Swap-by-swap design of an antibody Fv against an RCK N-terminal domain-containing protein

The target is an RCK N-terminal domain-containing protein from Campylobacter sputorum.

Target sequence, possibly a single domain (residues unprefixed): MQIIGDRLINYEPLTYTKNPSNLHEHIVFDYDEKNIQLALNSNLKFSLIVNDSYEAIMANALGAKFIIIKNENIIHEIQNLATYYLFDSKIAMIVNDKNDILRAIKLRIDAVIYRRAIKNGNF

Starting Fv (heavy chain H:, light chain L:, each numbered sequentially): VH: EVQLLESGGGLVQPGGSLRLSCAASGFTFSKYAMSWVRQAPGKGLEWVSAILAKGFVAYYADSVKGRFTISRDNSKNTLYLQMNSLRAEDTAVYYCARESLFAPVAFDLWGRGTLVTVSS VL: QSVLTQPPSVSAAPGQKVTISCSGSSSIGEISFASWYQQLPGTAPKLLIYDNSKRPSGIPDRFSGSKSGTSATLGITGLQTGDEADYYCGTADFDLSVHVFGGGTKLTVL

Folding the sequences together gives this model.
Amino acid sequence: MQIIGDRLINYEPLTYTKNPSNLHEHIVFDYDEKNIQLALNSNLKFSLIVNDSYEAIMANALGAKFIIIKNENIIHEIQNLATYYLFDSKIAMIVNDKNDILRAIKLRIDAVIYRRAIKNGNF
Amino acid sequence: EVQLLESGGGLVQPGGSLRLSCAASGFTFSKYAMSWVRQAPGKGLEWVSAILAKGFVAYYADSVKGRFTISRDNSKNTLYLQMNSLRAEDTAVYYCARESLFAPVAFDLWGRGTLVTVSS
Amino acid sequence: QSVLTQPPSVSAAPGQKVTISCSGSSSIGEISFASWYQQLPGTAPKLLIYDNSKRPSGIPDRFSGSKSGTSATLGITGLQTGDEADYYCGTADFDLSVHVFGGGTKLTVL
Repeated sequence: MQIIGDRLINYEPLTYTKNPSNLHEHIVFDYDEKNIQLALNSNLKFSLIVNDSYEAIMANALGAKFIIIKNENIIHEIQNLATYYLFDSKIAMIVNDKNDILRAIKLRIDAVIYRRAIKNGNF
Repeated sequence: EVQLLESGGGLVQPGGSLRLSCAASGFTFSKYAMSWVRQAPGKGLEWVSAILAKGFVAYYADSVKGRFTISRDNSKNTLYLQMNSLRAEDTAVYYCARESLFAPVAFDLWGRGTLVTVSS
Repeated sequence: QSVLTQPPSVSAAPGQKVTISCSGSSSIGEISFASWYQQLPGTAPKLLIYDNSKRPSGIPDRFSGSKSGTSATLGITGLQTGDEADYYCGTADFDLSVHVFGGGTKLTVL
């Protein structure tokens, strides 16, 4: 399990945005085809917040670094897809504390991202 | 036109070998996971094998594991099934099936099938 | 031995409704991604329903799908004689890394 934003582990900051741009090394946005196209055309490093299995599959195919899932009820089915289809993208959960990490371990999530690692987002 | 066309079926003796081919056209073959699905005469559908889009990972039904090998050549838009140690229970129509990009575990395109008969 | 159990046959008159069940064995657990296929006599299967309830383009809305726990259901309303076919449910067993089909249901339109 990869850990992003721990105080003891070096990490690249992520920036939440509604408008992809090259001002940031690693952008995070909600799944949106227009913004994905802008990110791809500008060769930006991006991660996507997804709401269902379709968006997760497309996010992996489009080269997202992290597939971020806020709704824990769908994590198991998306993780099954990621394992079976060998996603290059990592399935990620936003966490605040140690209890959230223990929950992520039980869900067999690929990565946890501390909220503090994501700029401009109110998660 | 978007198509899958199977070939290579025929009559073979028990213990024999046969290689099936499936020619894909009208879509970007290298983006899709592919499967073989068989149907014995008068019976239901039985999934046989799948191969992921890049061709490095394959999955098999227990009934064919160790005897059948799925492969693909993305430069030729072709899926293959090498069938060794054939048995009478392998007699079936073999379908080539494409897995949907946005509907996992669903087969949205099928060929017309090729008949394999295993008989002495 | 199918891990997905379907009734062997169902029948109804033209214009009526019919449902076809697909029940997972206890070993398969919850069905996550159910699909349904129509096979007309002498033809290859055709996808009717994917992702439990979604229709591919070109499939009329009188075909419907639903899922509850370990069961999936295909509904057909406004039954037509051209609907006479075999119907299969399908899903994956992700623990075993395999796809599975139900045993099939023969629909007769009387």

However plausible, all structures and binding effects here are predictions, not measurements.

Round 1 tries H:Glu99→Ile + H:Val105→Met + L:Phe94→Leu. The glutamate and the valine's backbone hydrogen-bond to Tyr85, while the phenylalanine lies against Asn80, Leu81 and Tyr84. Relative to the starting design, our first reference, the set is likely to be very detrimental to binding. No reliable pose emerges. Losing a hydrogen bond and an aromatic face could both matter.

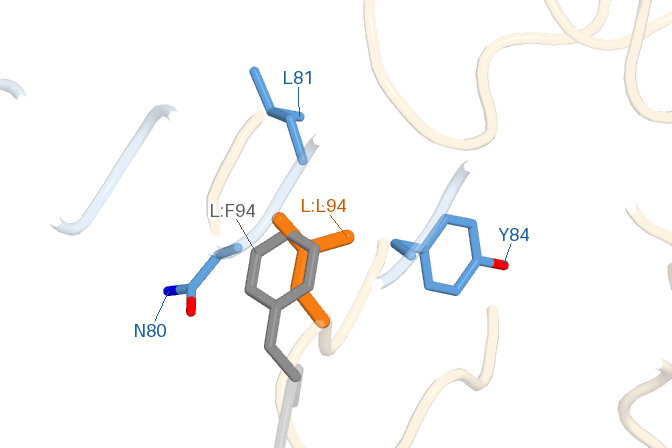
L:Phe94→Leu beside Asn80, Leu81 and Tyr84, with the old side chain gray, the new one orange and target residues blue. The close-ups each come from a single predicted structure, whose polar contacts are dashed; only those that persist from model to model count as bonds in the text.

Round 2 is H:Val105→Phe + L:Ser32→Tyr. The valine bonds to Tyr85 through its backbone, and the serine only grazes Glu77. The pair is predicted to weaken binding. The binding geometry is uncertain, but a ring at H:105 may be too bulky so close to Tyr85.

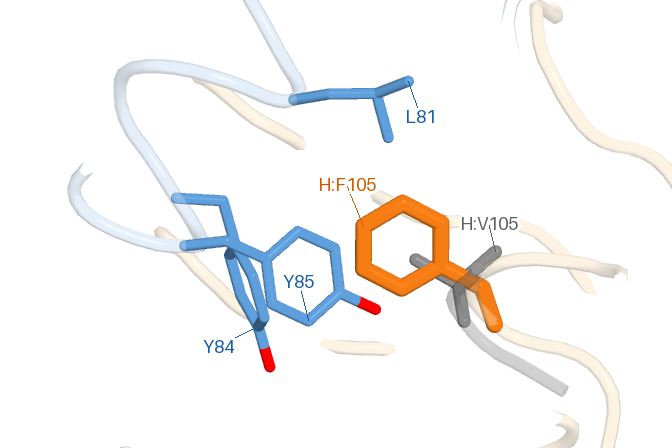
H:Val105→Phe with Leu81, Tyr84 and Tyr85.

Round 3 combines H:Tyr59→Phe + L:Asp51→Asn + L:Ser97→Arg. The tyrosine rests on Tyr84 and hydrogen-bonds to its backbone, the aspartate brushes Ser53, and the serine touches Tyr84. For predicted binding, this is very harmful. The Fv cannot be placed with confidence. Phenylalanine lacks the hydroxyl for that backbone bond, and arginine might crowd Tyr84.

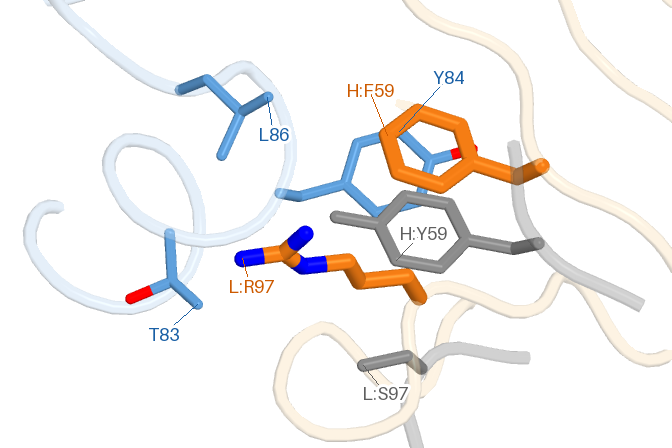
H:Tyr59→Phe and L:Ser97→Arg near Thr83, Tyr84 and Leu86.

Round 4 tries H:Val57→Lys + H:Phe102→Leu + L:Asn52→Tyr. The valine sits against Leu86 and the phenylalanine against Tyr54, while the asparagine has no lasting contact. The set is likely to benefit binding, and it becomes the reference.

H:Lys57 keeps the Leu86 contact, H:Leu102 reaches Met58 as well as Tyr54, and L:Tyr52 hydrogen-bonds to Glu77. The unchanged H:Lys54 also gains a bond to the Leu86 backbone. Tyrosine plausibly spans a gap that asparagine cannot, and leucine may suit the hydrophobic patch, but the credit cannot be divided.

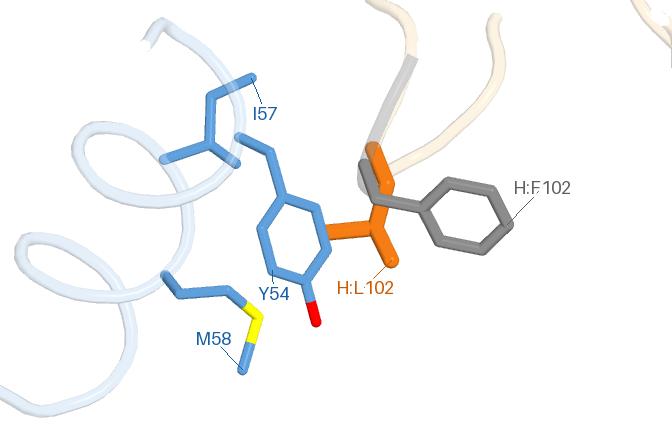
H:Phe102→Leu with Tyr54, Ile57 and Met58.

Round 5 is H:Ala50→His + H:Tyr59→Leu. The alanine just reaches Tyr84, whose backbone the tyrosine hydrogen-bonds. In the model, the pair sharply weakens binding, and no dependable pose results. Leucine cannot replace the tyrosine's bond, and histidine may not fit where a methyl group does.

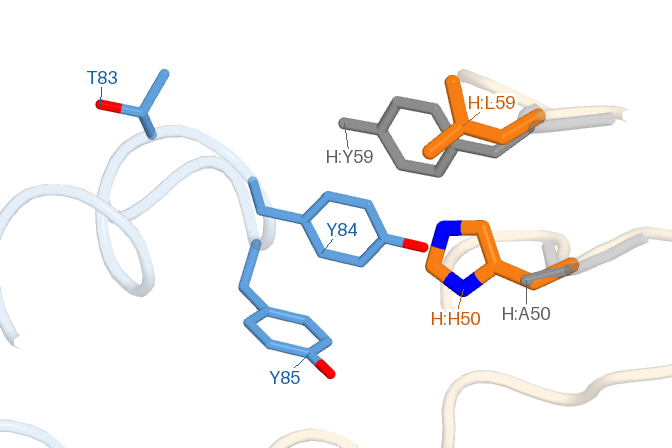
H:Tyr59→Leu and H:Ala50→His, overlaid on the reference pose near Thr83, Tyr84 and Tyr85.

Round 6 brings H:Leu102→Ile + L:Phe33→Ile + L:Phe94→Pro. The leucine touches Tyr54 and Met58; L:Phe33 covers Ser53, Glu77 and Leu81; and L:Phe94 covers Asn80, Leu81 and Tyr84. For binding, the combination is expected to be very harmful. With no trustworthy pose, one guess is that removing both rings leaves Leu81 poorly covered. Proline could also distort light-chain CDR3.

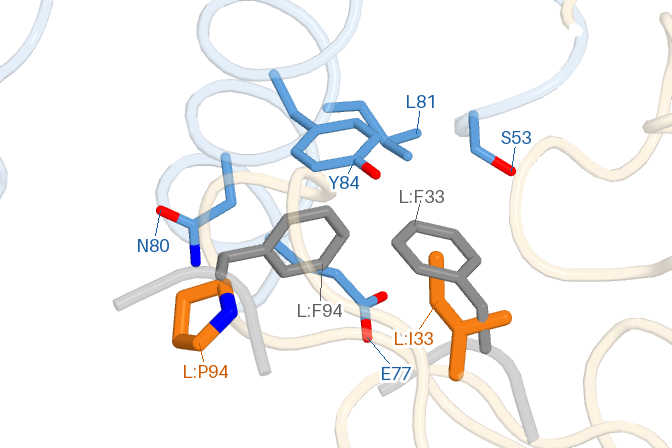
L:Phe94→Pro and L:Phe33→Ile, overlaid on the reference pose with Ser53, Glu77, Asn80, Leu81 and Tyr84.

Round 7 pairs H:Leu52→Ile + L:Phe94→Thr. The leucine lies across Tyr84, Tyr85 and Leu86, and the phenylalanine meets the helix from Asn80 to Tyr84. Against the reference, this is likely to be highly detrimental to binding. The complex is poorly defined. Both replacements branch near the backbone and may fail to fill the same space.

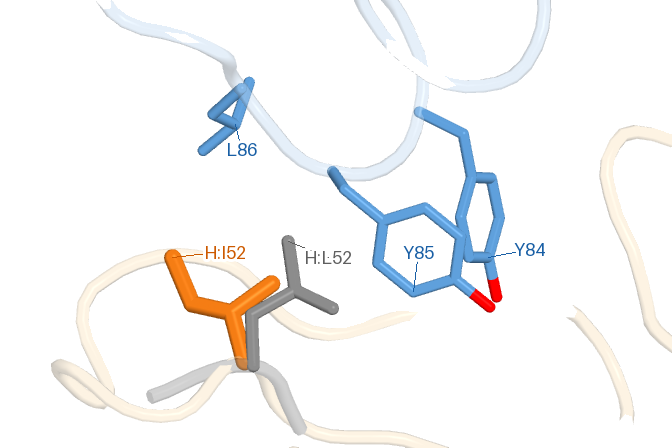
H:Leu52→Ile, superimposed on the reference pose beside Tyr84, Tyr85 and Leu86.

Round 8 is H:Leu52→Trp + L:Tyr52→Trp. The leucine contacts Tyr84 through Leu86, and the tyrosine bonds to Glu77. The pair greatly weakens predicted binding and yields no credible pose. Tryptophan may overfill the heavy-chain site, and on the light chain it removes a hydroxyl well suited to a carboxylate.

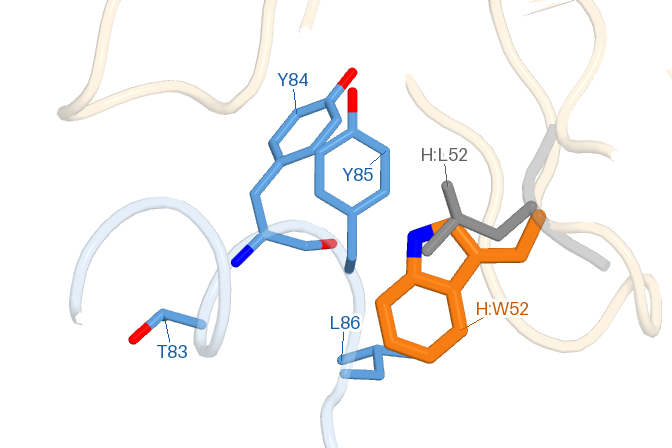
H:Leu52→Trp, superimposed on the reference pose with Thr83, Tyr84, Tyr85 and Leu86.

Round 9 tries L:Phe94→Ile + L:Val98→Ile. The ring lies on Asn80, Leu81 and Tyr84, whereas the valine only skims Tyr84. For modelled binding, this is very harmful, and the pose is unreliable. Since the valine swap is mild and peripheral, the lost ring is the likelier cause, though it is not tested alone.

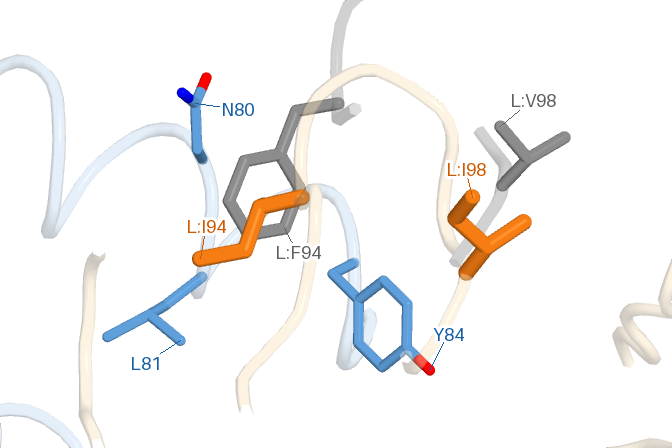
L:Phe94→Ile and L:Val98→Ile near Asn80, Leu81 and Tyr84.

Round 10 is H:Val105→Ile + L:Ala92→Ile. The valine offers its backbone bond to Tyr85, and the alanine makes no consistent contact. The pair is likely to be beneficial for binding, and it joins the round 4 swaps in the new reference.

H:Ile105 retains the bond and now nestles against Leu81, Tyr84 and Tyr85, while L:Ile92 reaches Tyr84. H:Glu99 loses its packing against Tyr85 but still hydrogen-bonds to it. Modest aliphatic growth probably fills gaps along this hydrophobic helix face. The methionine and phenylalanine tried earlier at H:105 may be the wrong shape, although both came with other swaps.

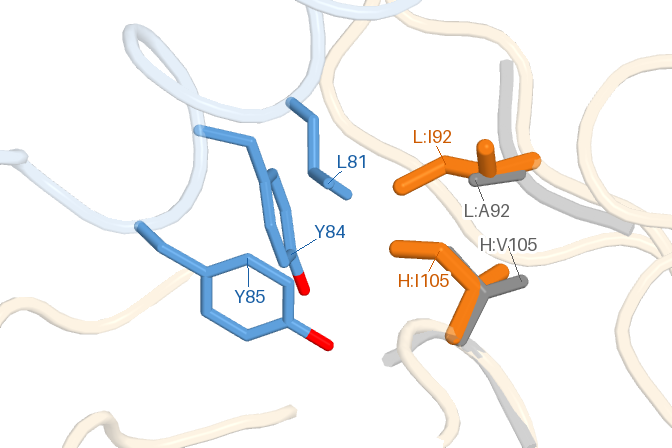
H:Val105→Ile and L:Ala92→Ile with Leu81, Tyr84 and Tyr85.

Round 11 combines L:Ile28→Asn + L:Ser32→Tyr + L:Ser97→Asn. The isoleucine has no regular target partner, L:Ser32 grazes Glu77, and L:Ser97 touches Tyr84. The set has essentially no effect on predicted binding, so the reference stays. L:Asn28 remains uninvolved and L:Asn97 still meets Tyr84. L:Tyr32 now leans on Glu77, but L:Tyr52 stops doing so, suggesting an even trade.

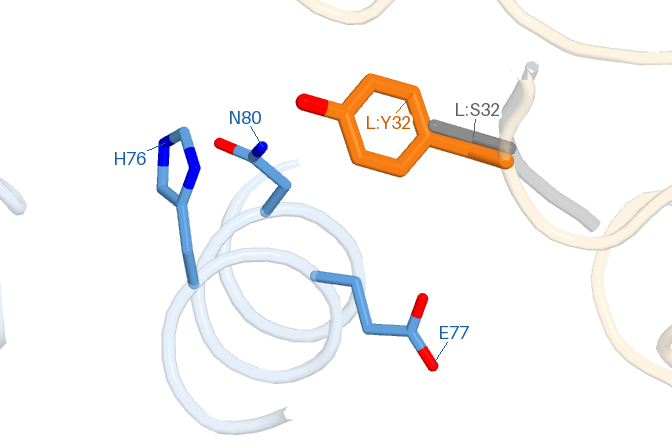
L:Ser32→Tyr beside His76, Glu77 and Asn80.

Round 12 is H:Leu52→Lys + H:Leu102→Trp. In the current reference, the former spans Tyr84 to Leu86 and the latter touches Tyr54. For computed binding, the pair is very harmful.

H:Lys52 contacts Tyr84 and bonds to its backbone but gives up Tyr85 and Leu86. H:Trp102 trades Tyr54 for Ile57 and Met58. H:Glu99 gains a bond to Tyr84, yet H:Tyr59 lets go of that residue and H:Lys57 loses Leu86. The new hydrogen bonds apparently cannot repay the disruption around them.

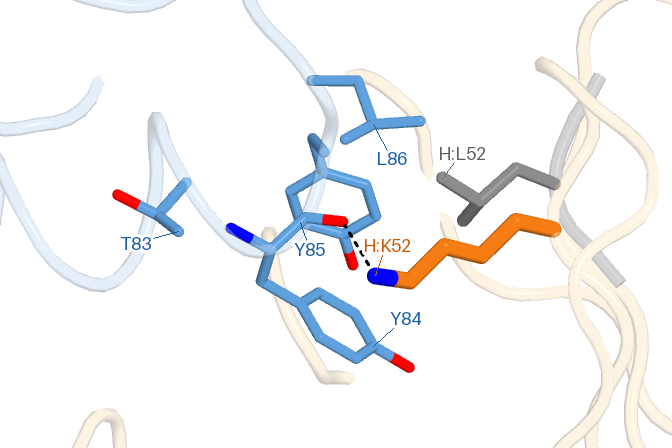
H:Leu52→Lys with Thr83, Tyr84, Tyr85 and Leu86.

Round 13 tries L:Ser32→Ile + L:Ile92→Val + L:Phe94→Met. The serine hardly reaches Glu77, the isoleucine touches Tyr84, and the ring covers Asn80, Leu81 and Tyr84. Relative to the reference, these are likely to be strongly detrimental to binding. No convincing pose is found. Flexible methionine may be a poor substitute for a flat ring, and valine may fall short of Tyr84.

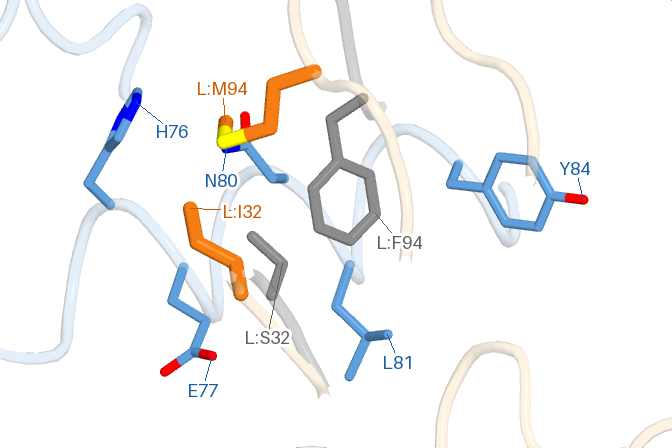
L:Phe94→Met and L:Ser32→Ile, overlaid on the reference pose with His76, Glu77, Asn80, Leu81 and Tyr84.

Round 14 is H:Lys54→Tyr + L:Phe33→His. The lysine forms a salt bridge with Asp88, rests on Leu86 and bonds to its backbone. The phenylalanine covers Ser53, Glu77 and Leu81. The pair is predicted to weaken binding severely.

H:Tyr54 finds no stable partner. L:His33 touches and hydrogen-bonds to Glu77 but leaves Ser53 and Leu81, while L:Tyr52 loses Glu77 and H:Ile105 loses Tyr84. The missing charge pair and reduced hydrophobic cover probably both contribute.

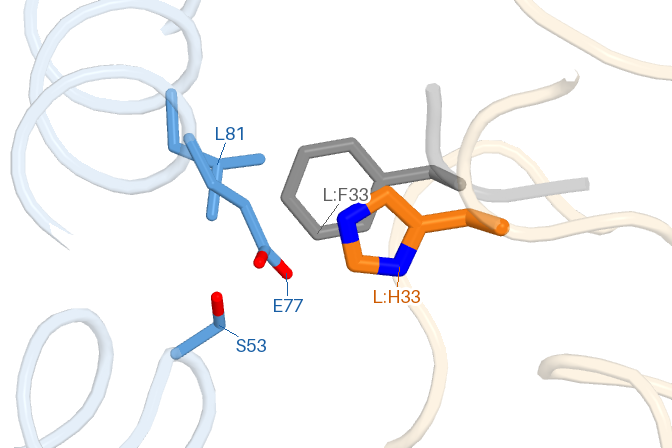
L:Phe33→His near Ser53, Glu77 and Leu81.

The best design is the round 10 reference, carrying H:Val57→Lys + H:Phe102→Leu + H:Val105→Ile + L:Asn52→Tyr + L:Ala92→Ile. It is predicted to bind far better than the start, with a confidently modelled interface.

Final Fv: VH: EVQLLESGGGLVQPGGSLRLSCAASGFTFSKYAMSWVRQAPGKGLEWVSAILAKGFKAYYADSVKGRFTISRDNSKNTLYLQMNSLRAEDTAVYYCARESLLAPIAFDLWGRGTLVTVSS VL: QSVLTQPPSVSAAPGQKVTISCSGSSSIGEISFASWYQQLPGTAPKLLIYDYSKRPSGIPDRFSGSKSGTSATLGITGLQTGDEADYYCGTIDFDLSVHVFGGGTKLTVL

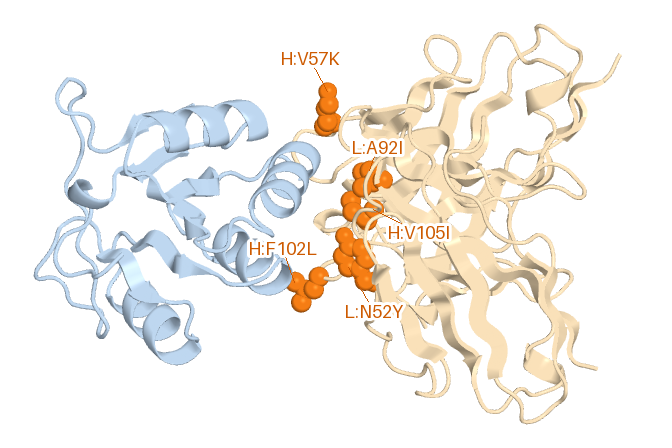
The whole final complex, with the target pale blue, the binder pale orange and side chains that differ from the start as orange spheres.

Against this target, the predictions favor snug hydrophobic cover over Leu81, Tyr84, Tyr85 and Leu86: phenylalanines at L:33 and L:94, leucine at H:52, and isoleucines at H:105 and L:92, with H:Leu102 covering Tyr54. They also favor matched polar partners: H:Lys54 for Asp88, H:Tyr59 for the Tyr84 backbone, H:Glu99 for Tyr85 and L:Tyr52 for Glu77. H:Pro104 and L:His99 contact the target too but are never varied.

Because swaps always come in groups, the warnings are inferences. The most consistent is to keep L:Phe94, since every design replacing it fares far worse. The predictions also disfavor reshaping H:Leu52, removing the H:Tyr59 hydroxyl or H:Lys54 charge, and gaining a hydrogen bond at the cost of established packing.